# Mutating a minibinder against a Planctomycetota nucleotidyltransferase domain

A phenylalanine juts from one helix of the target, a nucleotidyltransferase domain-containing protein from Planctomycetota. Around it lies a site of helices and strands, where hydrophobic patches sit beside aspartates and arginines. A 65-residue minibinder meets this site with two helices.

Target sequence: MTKSAELLLPGDLYVSRIVPESAIQRYARRIAALFRPAKIILFGSYGYGSPTDDSDVDLLVVMPAKNFMEEAIRIRTTVRAPFAVDLIVRNPEFLQRSLRSGDSFIREIVTRGRVLYEAKNPPMAEKSRRRPARGSKHAARKTIPQ

Starting binder: MTILEFEKSYLKTLFIAIIKLYIKIRKNGKNASKEDKNLLKNLIDVFKDQKKFIKRLIEFLKKQQ

Here is the predicted structure of the unmutated complex.
């Protein structure tokens, strides 16, 4: 509608529109370092291999969050992207529930998307470990610390 | 609840948060903090991201008909 009202030099905008893979990876690594999510998935045209000049970088950040809005804002303000990014935050329970219910859109993102980061020890298991962990000082438990 | 119903409900939550913050900024006038103004800008960005996500979800569902 009024996007062309802010006349930009077409050559400069065209050259800077395709986001290099290394920039995306650096952004994901910074998020991972500061927020320690369970997973970061690149989806959409950059994740599926067909980006254009107008494509945004689509990221799904999977992390424990009591409020998706608050975490999305915290990530955006703490880690500034040097490119146009669409940032979606969801918790692992949401993802599991969507997949169990047969949601094909979420399945598409998970199966076709590229995992840029995955935690080795995802935070989702801490609640179920609290009582046995207190008594598992090498006390011959099945819940070995590895 | 369907994923579409959840995503639309979340969009409504974002919209309400924007309206409340906008009203707060308007009430403070020249005394409105830069922090609140920056928060509003980022909240609008989160809202835009959610709108695009819903648009893609709707288009995906239409292709499955």
């Amino acid at each position: 509608m009024t996007k062309s009202a802010e006349l930009l030099l077409p050559g400069d905008l065209y050259v800077s529109r395709i986001v290099p893979e290394s920039a995306i990876q650096r952004y994901a690594r910074r998020i991972a370092a500061l927020f320690r999510p369970a997973k970061i998935i690149l989806f959409g045209s950059y994740g599926y291999g067909s980006p254009t000049d107008d494509s945004d970088v689509d990221l799904l950040v999977v992390m424990p969050a009591k409020n998706f809005m608050e975490e999305a804002i915290r990530i955006r303000t703490t880690v500034r992207a040097p490119f146009a990014v669409d940032l979606i935050v969801r918790n692992p329970e949401f993802l599991q529930r969507s997949l169990r219910s047969g949601d094909s859109f979420i399945r598409e993102i998970v199966t076709r998307g590229r995992v840029l980061y995955e935690a080795k020890n995802p935070p989702m298991a801490e609640k179920s470990r609290r009582r046995p962990a207190r008594g598992s000082k090498h006390a011959a438990r099945k819940t070995i610390p590895q | 609840m369907t994923i579409l119903e959840f995503e639309k409900s979340y969009l409504k939550t974002l919209f309400i948060a924007i309206i409340k913050l906008y009203i707060k900024i308007r009430k403070n006038g020249k005394n409105a903090s830069k922090e609140d103004k920056n928060l509003l800008k980022n909240l609008i960005d989160v809202f835009k991201d959610q709108k695009k996500f819903i648009k893609r979800l709707i288009e995906f569902l239409k292709k499955q008909q």

All structures and binding effects here are computed rather than measured, and may be mistaken. Each design is made from, and compared with, the parent, meaning the best design so far. Mutations always refer to the binder.

## N42→S/V46→L/F60→Y

On the binder's second helix, N42 rests against target T77, V46 against A72, and F60 against S104, F105 and E108. If these mutations are introduced, the predicted verdict is severe impairment. No reliable pose emerges. Leucine may crowd A72, or the tyrosine hydroxyl may fit poorly, but their effects cannot be separated.

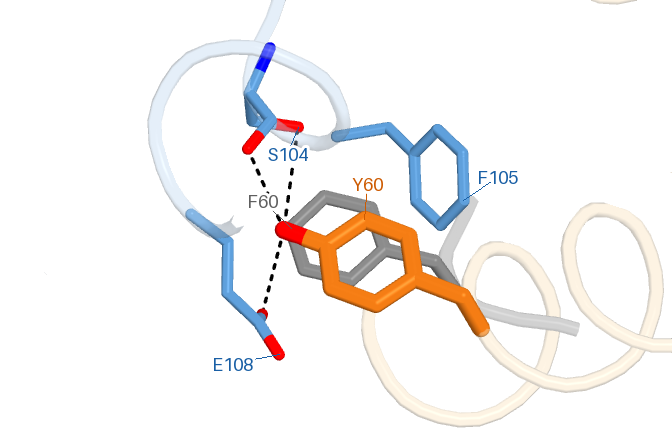
F60→Y beside target S104, F105 and E108, with the old side chain gray, the new one orange and target residues blue. Each close-up shows one of several predicted models, with close polar atoms joined by dashes; the text follows the consensus of the predictions, so the two can differ.

## I3→H/R56→D/F60→K

I3, on the first helix, touches target F94, D103 and I106. R56 forms a salt bridge with target D58 and, like F60, lies against F105. The mutations weaken predicted binding sharply, leaving the pose uncertain. Aspartate at 56 would probably repel D58, while lysine at 60 gives up an aromatic contact.

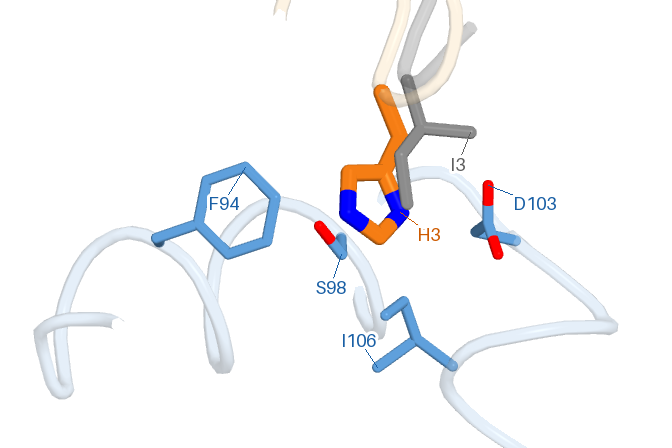
I3→H overlaid on the parent's pose, near target F94, S98, D103 and I106.

## L14→F/D49→L/F60→Y

L14 contacts target M69, and F60 covers F105. D49 pairs with target R76 and hydrogen-bonds to the L87 backbone, although it sits close to the like-charged D86. The predicted binding outlook is strongly negative, with no dependable placement. Leucine would relieve the repulsion but forfeit both polar bonds, plausibly a poor trade.

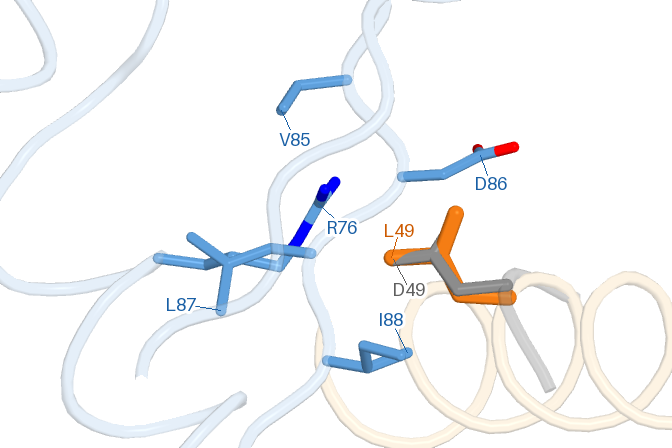
D49→L among target R76, D86 and L87.

## D49→N/K52→F/Q64→I

D49 bridges to target R76, K52 pairs with target D56 and D86, and Q64 only grazes S104. Applied to this binder, the mutations are predicted to be highly detrimental. The model cannot settle on a pose. Neutralizing both 49 and 52 removes their salt bridges, which probably help position the helix.

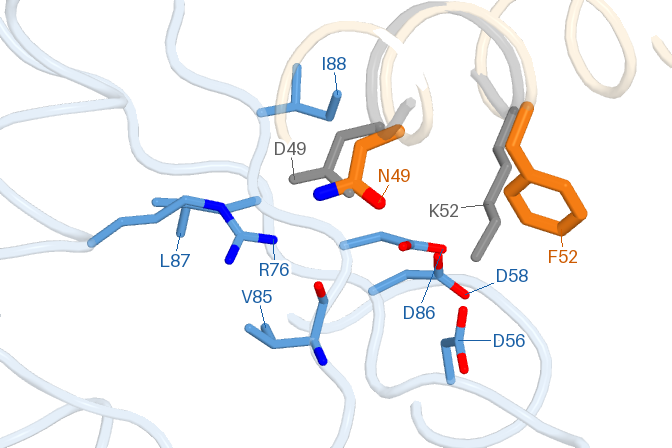
D49→N/K52→F overlaid on the parent's pose, near target D56, R76 and D86.

## N42→P/D45→Y/V46→W

N42 touches target T77, D45 lies along R76 in a salt bridge, and V46 faces A72. These mutations make the binder bind far worse in the prediction, and its placement becomes unclear. Each is a plausible cause: proline disrupts helices, tyrosine loses the charge pair, and tryptophan needs much more room than valine.

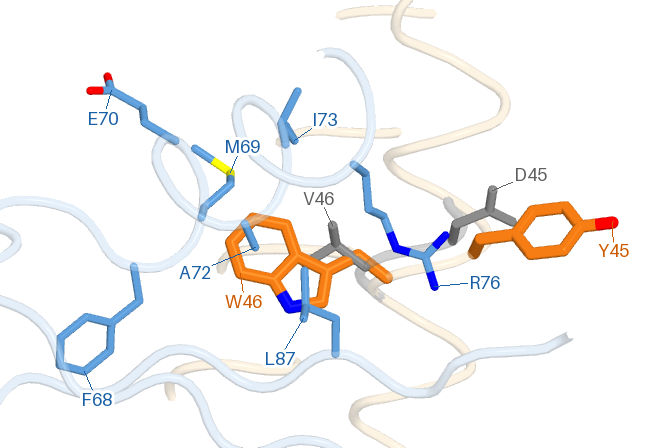
V46→W/D45→Y overlaid on the parent's pose, near target A72, I73 and R76.

## Y10→K/N42→T/F53→M

Y10 contacts target F68, M69 and R90 and hydrogen-bonds to the M69 backbone. N42 meets T77, while F53 nestles among target F43, I88, F105 and I109. With these mutations, the computed verdict is a large impairment, and no credible complex forms. Losing both rings probably strips away central packing, and lysine may also repel R90.

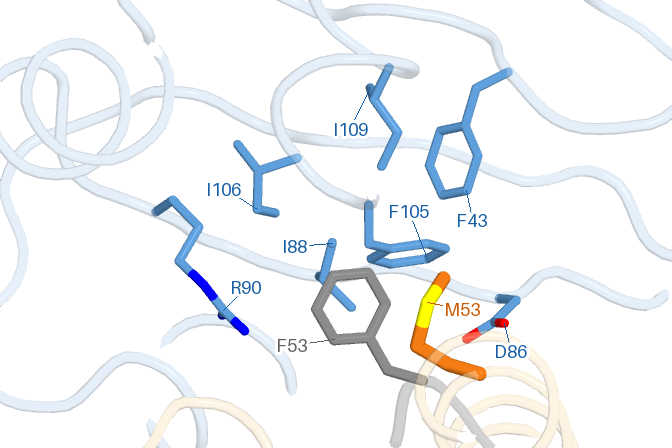
F53→M among target F43, I88, F105 and I109.

## I3→L/L43→R/Q64→K

I3 lies against target F94, D103 and I106, L43 covers M69 and I73, and Q64 brushes S104. The mutations greatly weaken predicted binding.

The binder shifts: L3 now meets target F105, and neither R43 nor K64 holds a steady contact. Binder L39 also leaves I73, and D45 loses R76. A charged arginine likely suits the hydrophobic M69 and I73 patch poorly.

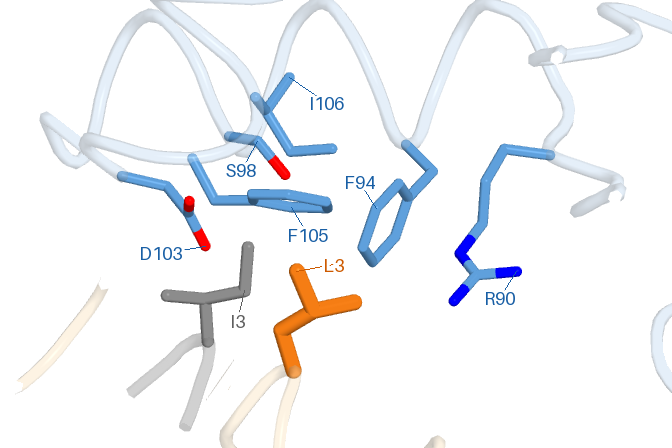
I3→L near target F94, D103, F105 and I106.

## N42→D/V46→I/R56→V

N42 and V46 sit against target T77 and A72, while R56 reaches D58 and F105. The modelled binding outlook is very poor, and no pose is trustworthy. Valine cannot replace the salt bridge to D58, and two additional changes near target A72 and T77 may compound that loss.

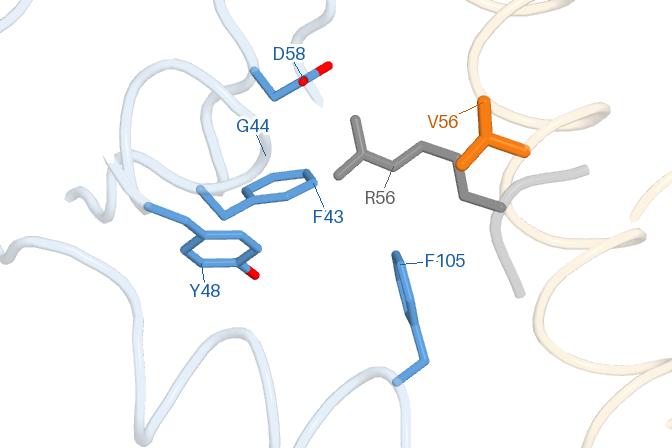
R56→V near target D58 and F105.

## F6→S/N42→D/F53→L

F6 leans on target F68 and F94, N42 on T77, and F53 on the cluster around I88. This combination is predicted to be very harmful to binding. It yields no convincing pose, perhaps because shrinking an aromatic residue on each helix leaves two hydrophobic patches underfilled.

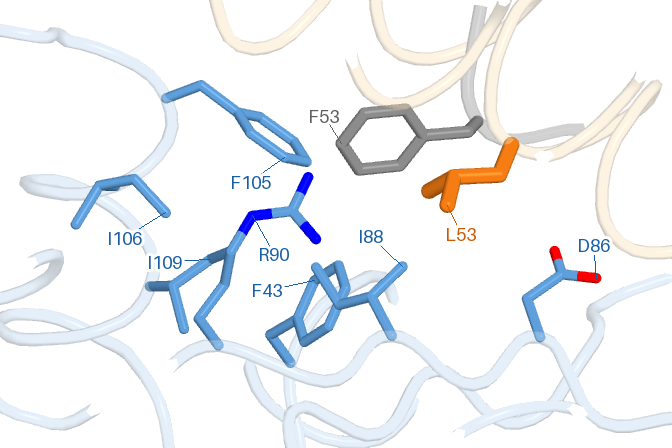
F53→L among target F43, I88, F105 and I109.

## L43→M/F53→P/R56→I

L43 touches target M69 and I73, F53 fills the cluster around I88, and R56 pairs with D58. The mutations leave the binder binding much worse in the model, without a reliable placement. Proline probably distorts the helix as well as removing the ring, and isoleucine offers D58 no opposite charge.

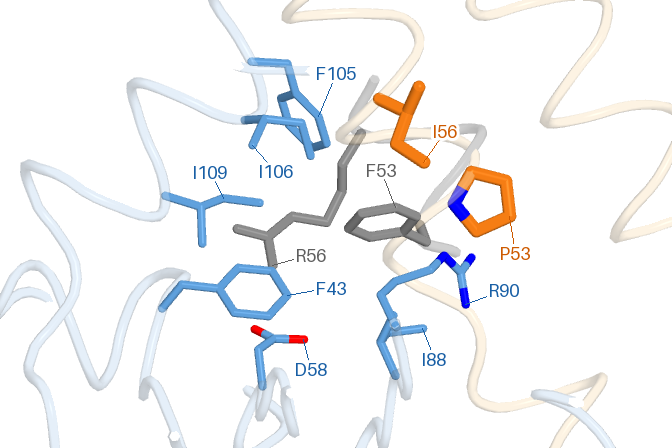
F53→P/R56→I overlaid on the parent's pose, near target F43, D58, I88 and F105.

## I3→M/L43→S/D49→M

I3 contacts target F94, D103 and I106, L43 contacts M69 and I73, and D49 bonds to R76 and L87. If all three change, the expected verdict is a steep decline in binding.

M3 trades target F94 for F105, and S43 scarcely reaches its old partners. M49 lies against target R76, D86 and L87 without the polar bonds. Binder A17, L39 and D45 also lose packing, suggesting that this end of the interface loosens.

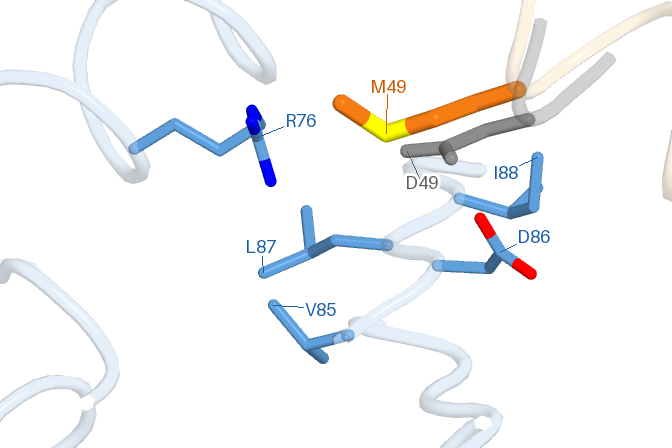
D49→M among target R76, D86 and L87.

## L14→I/A17→S/L39→Y

L14 and A17, on the first helix, both touch target M69, while L39 on the second touches I73. The mutations improve predicted binding, and this design becomes the parent.

All three new residues keep the same partners. In addition, binder N42 now reaches target I73 and V46 reaches M69. The helices may settle more snugly around this patch, though no single mutation can be credited.

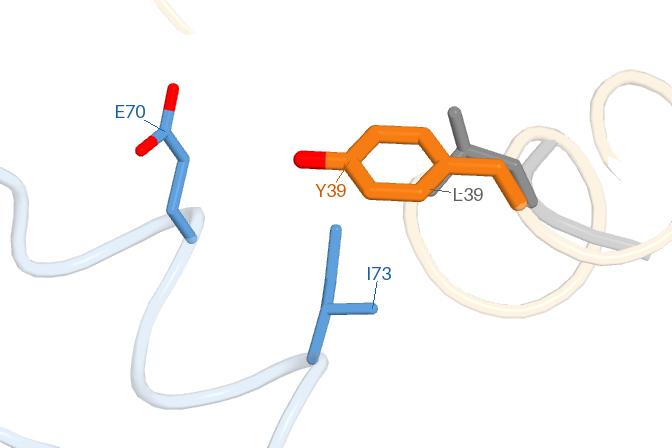
L39→Y beside target E70 and I73.

## I3→V/Q50→F/F53→K

I3 meets target F94, D103 and I106, Q50 hydrogen-bonds to R90, and F53 occupies the cluster around I88. The predicted outlook for binding is markedly worse.

The pose moves. V3 has no stable contact, F50 skims target R76, and K53 pairs with D86. Binder I14 slides from target M69 to I73, F6 loses F94, and Y10 loses its packing on R90. The new salt bridge apparently cannot replace a ring among hydrophobic residues.

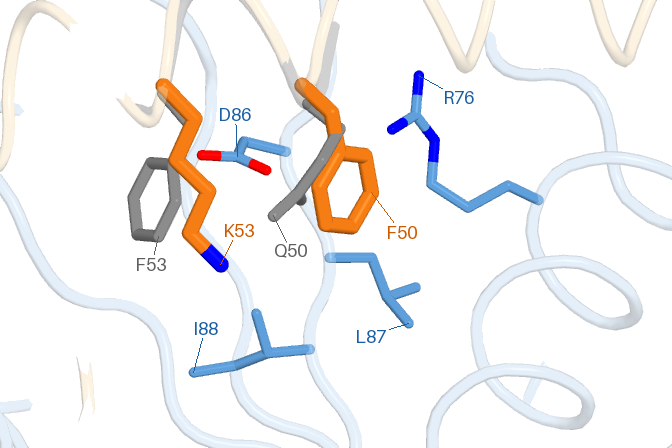
F53→K/Q50→F near target R76, D86, L87 and I88, with the parent overlaid on the new pose.

## I3→V/R56→K/L57→S

I3 touches target F94, D103 and I106. R56 pairs with D58, and both it and L57 lie against F105. Applied to the parent, these mutations are predicted to be beneficial for binding, and they are carried forward.

V3 contacts target S98, D103 and I106, and S57 still meets F105, although binder V46 loses M69. K56 keeps F105 and bridges to both D58 and D86, a plausible source of the gain. I3→V also appears in the previous design, so it is probably not what drove that loss.

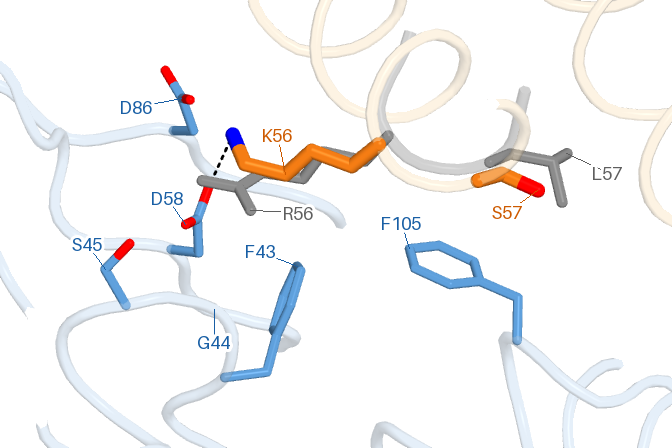
R56→K/L57→S near target D58, D86 and F105.

## Y10→E/F53→M/F60→E

Y10 sits against target F68, M69 and R90, while F53 and F60 both contact F105. These mutations make predicted binding far worse, with no well-defined pose. Three aromatic rings disappear together, and glutamate at 60 may also repel target E108.

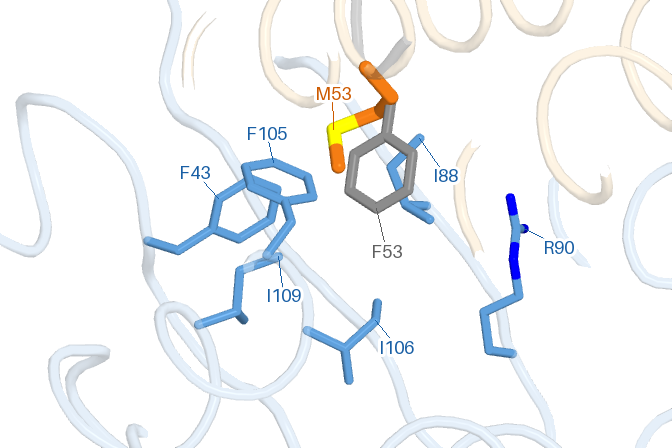
F53→M overlaid on the parent's pose, among target F43, I88, F105 and I109.

## N31→K/N42→G/S57→A

N31, in a binder loop, has no lasting target contact. N42 touches target I73 and T77, and S57 touches F105. If these mutations are introduced, the predicted verdict is essentially no change, so the parent stays.

K31 remains unengaged, G42 only brushes I73, and A57 keeps F105. Binder V46 regains target M69 as S17 loses it. The N42 side chain seems dispensable here, so earlier losses involving it may owe more to the accompanying mutations.

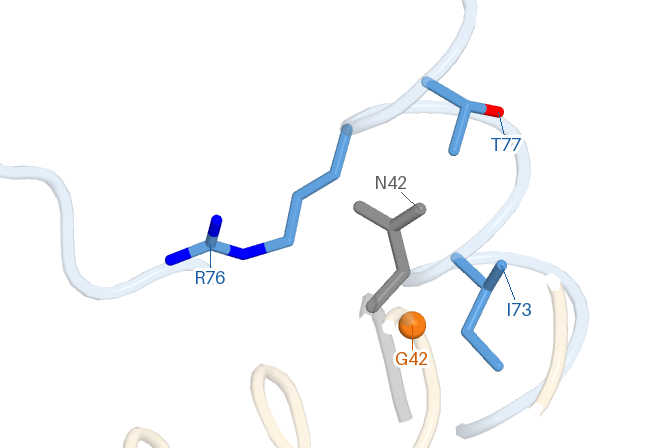
N42→G near target I73, R76 and T77.

## D45→W/K56→F/F60→L

D45 pairs with target R76, K56 pairs with D58 and D86, and F60 rests on S104, F105 and E108. The mutations drastically weaken predicted binding, and the pose is unresolved. Added hydrophobic bulk probably cannot make up for the missing salt bridges, and leucine may cover F105 less well.

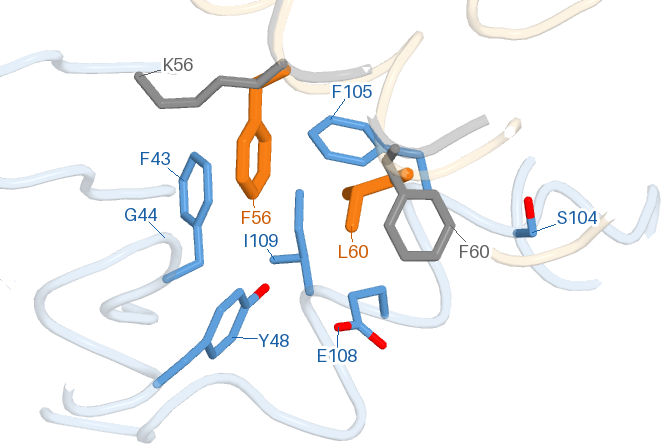
K56→F/F60→L overlaid on the parent's pose, near target F43, S104, F105 and E108.

## The resulting binder and what this target wants

The best design combines L14→I/A17→S/L39→Y with I3→V/R56→K/L57→S. It is predicted to bind better than the starting binder, with a confidently modelled interface.

Final binder: MTVLEFEKSYLKTIFISIIKLYIKIRKNGKNASKEDKNYLKNLIDVFKDQKKFIKKSIEFLKKQQ

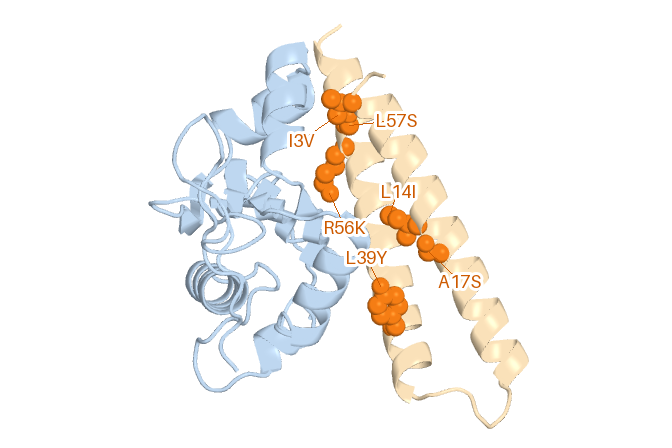
The whole final complex, with the target pale blue, the binder pale orange and side chains that differ from the start as orange spheres.

The predictions favor keeping the binder's aromatic residues: F6 against target F68 and F94, Y10 against F68, M69 and R90, F53 among F43, I88, F105 and I109, and F60 on F105. They also favor leucine at 43 over target M69 and I73, and a compact valine at 46 facing A72.

Around this packing, the favored charges complement the target. Binder D45 and D49 meet target R76, while K52 and K56 meet the acidic group of D56, D58 and D86. Binder E7 and Q50 supply polar partners for target R90.

Binder positions 3, 14, 17, 39, 42 and 57 appear more adaptable, with 57 accepting side chains as small as serine or alanine. The predictions argue against prolines in the contact helix, charges in the hydrophobic patches, and hydrophobic replacements for salt bridges. Because every mutation is tested alongside others, these preferences remain inferences about individual positions.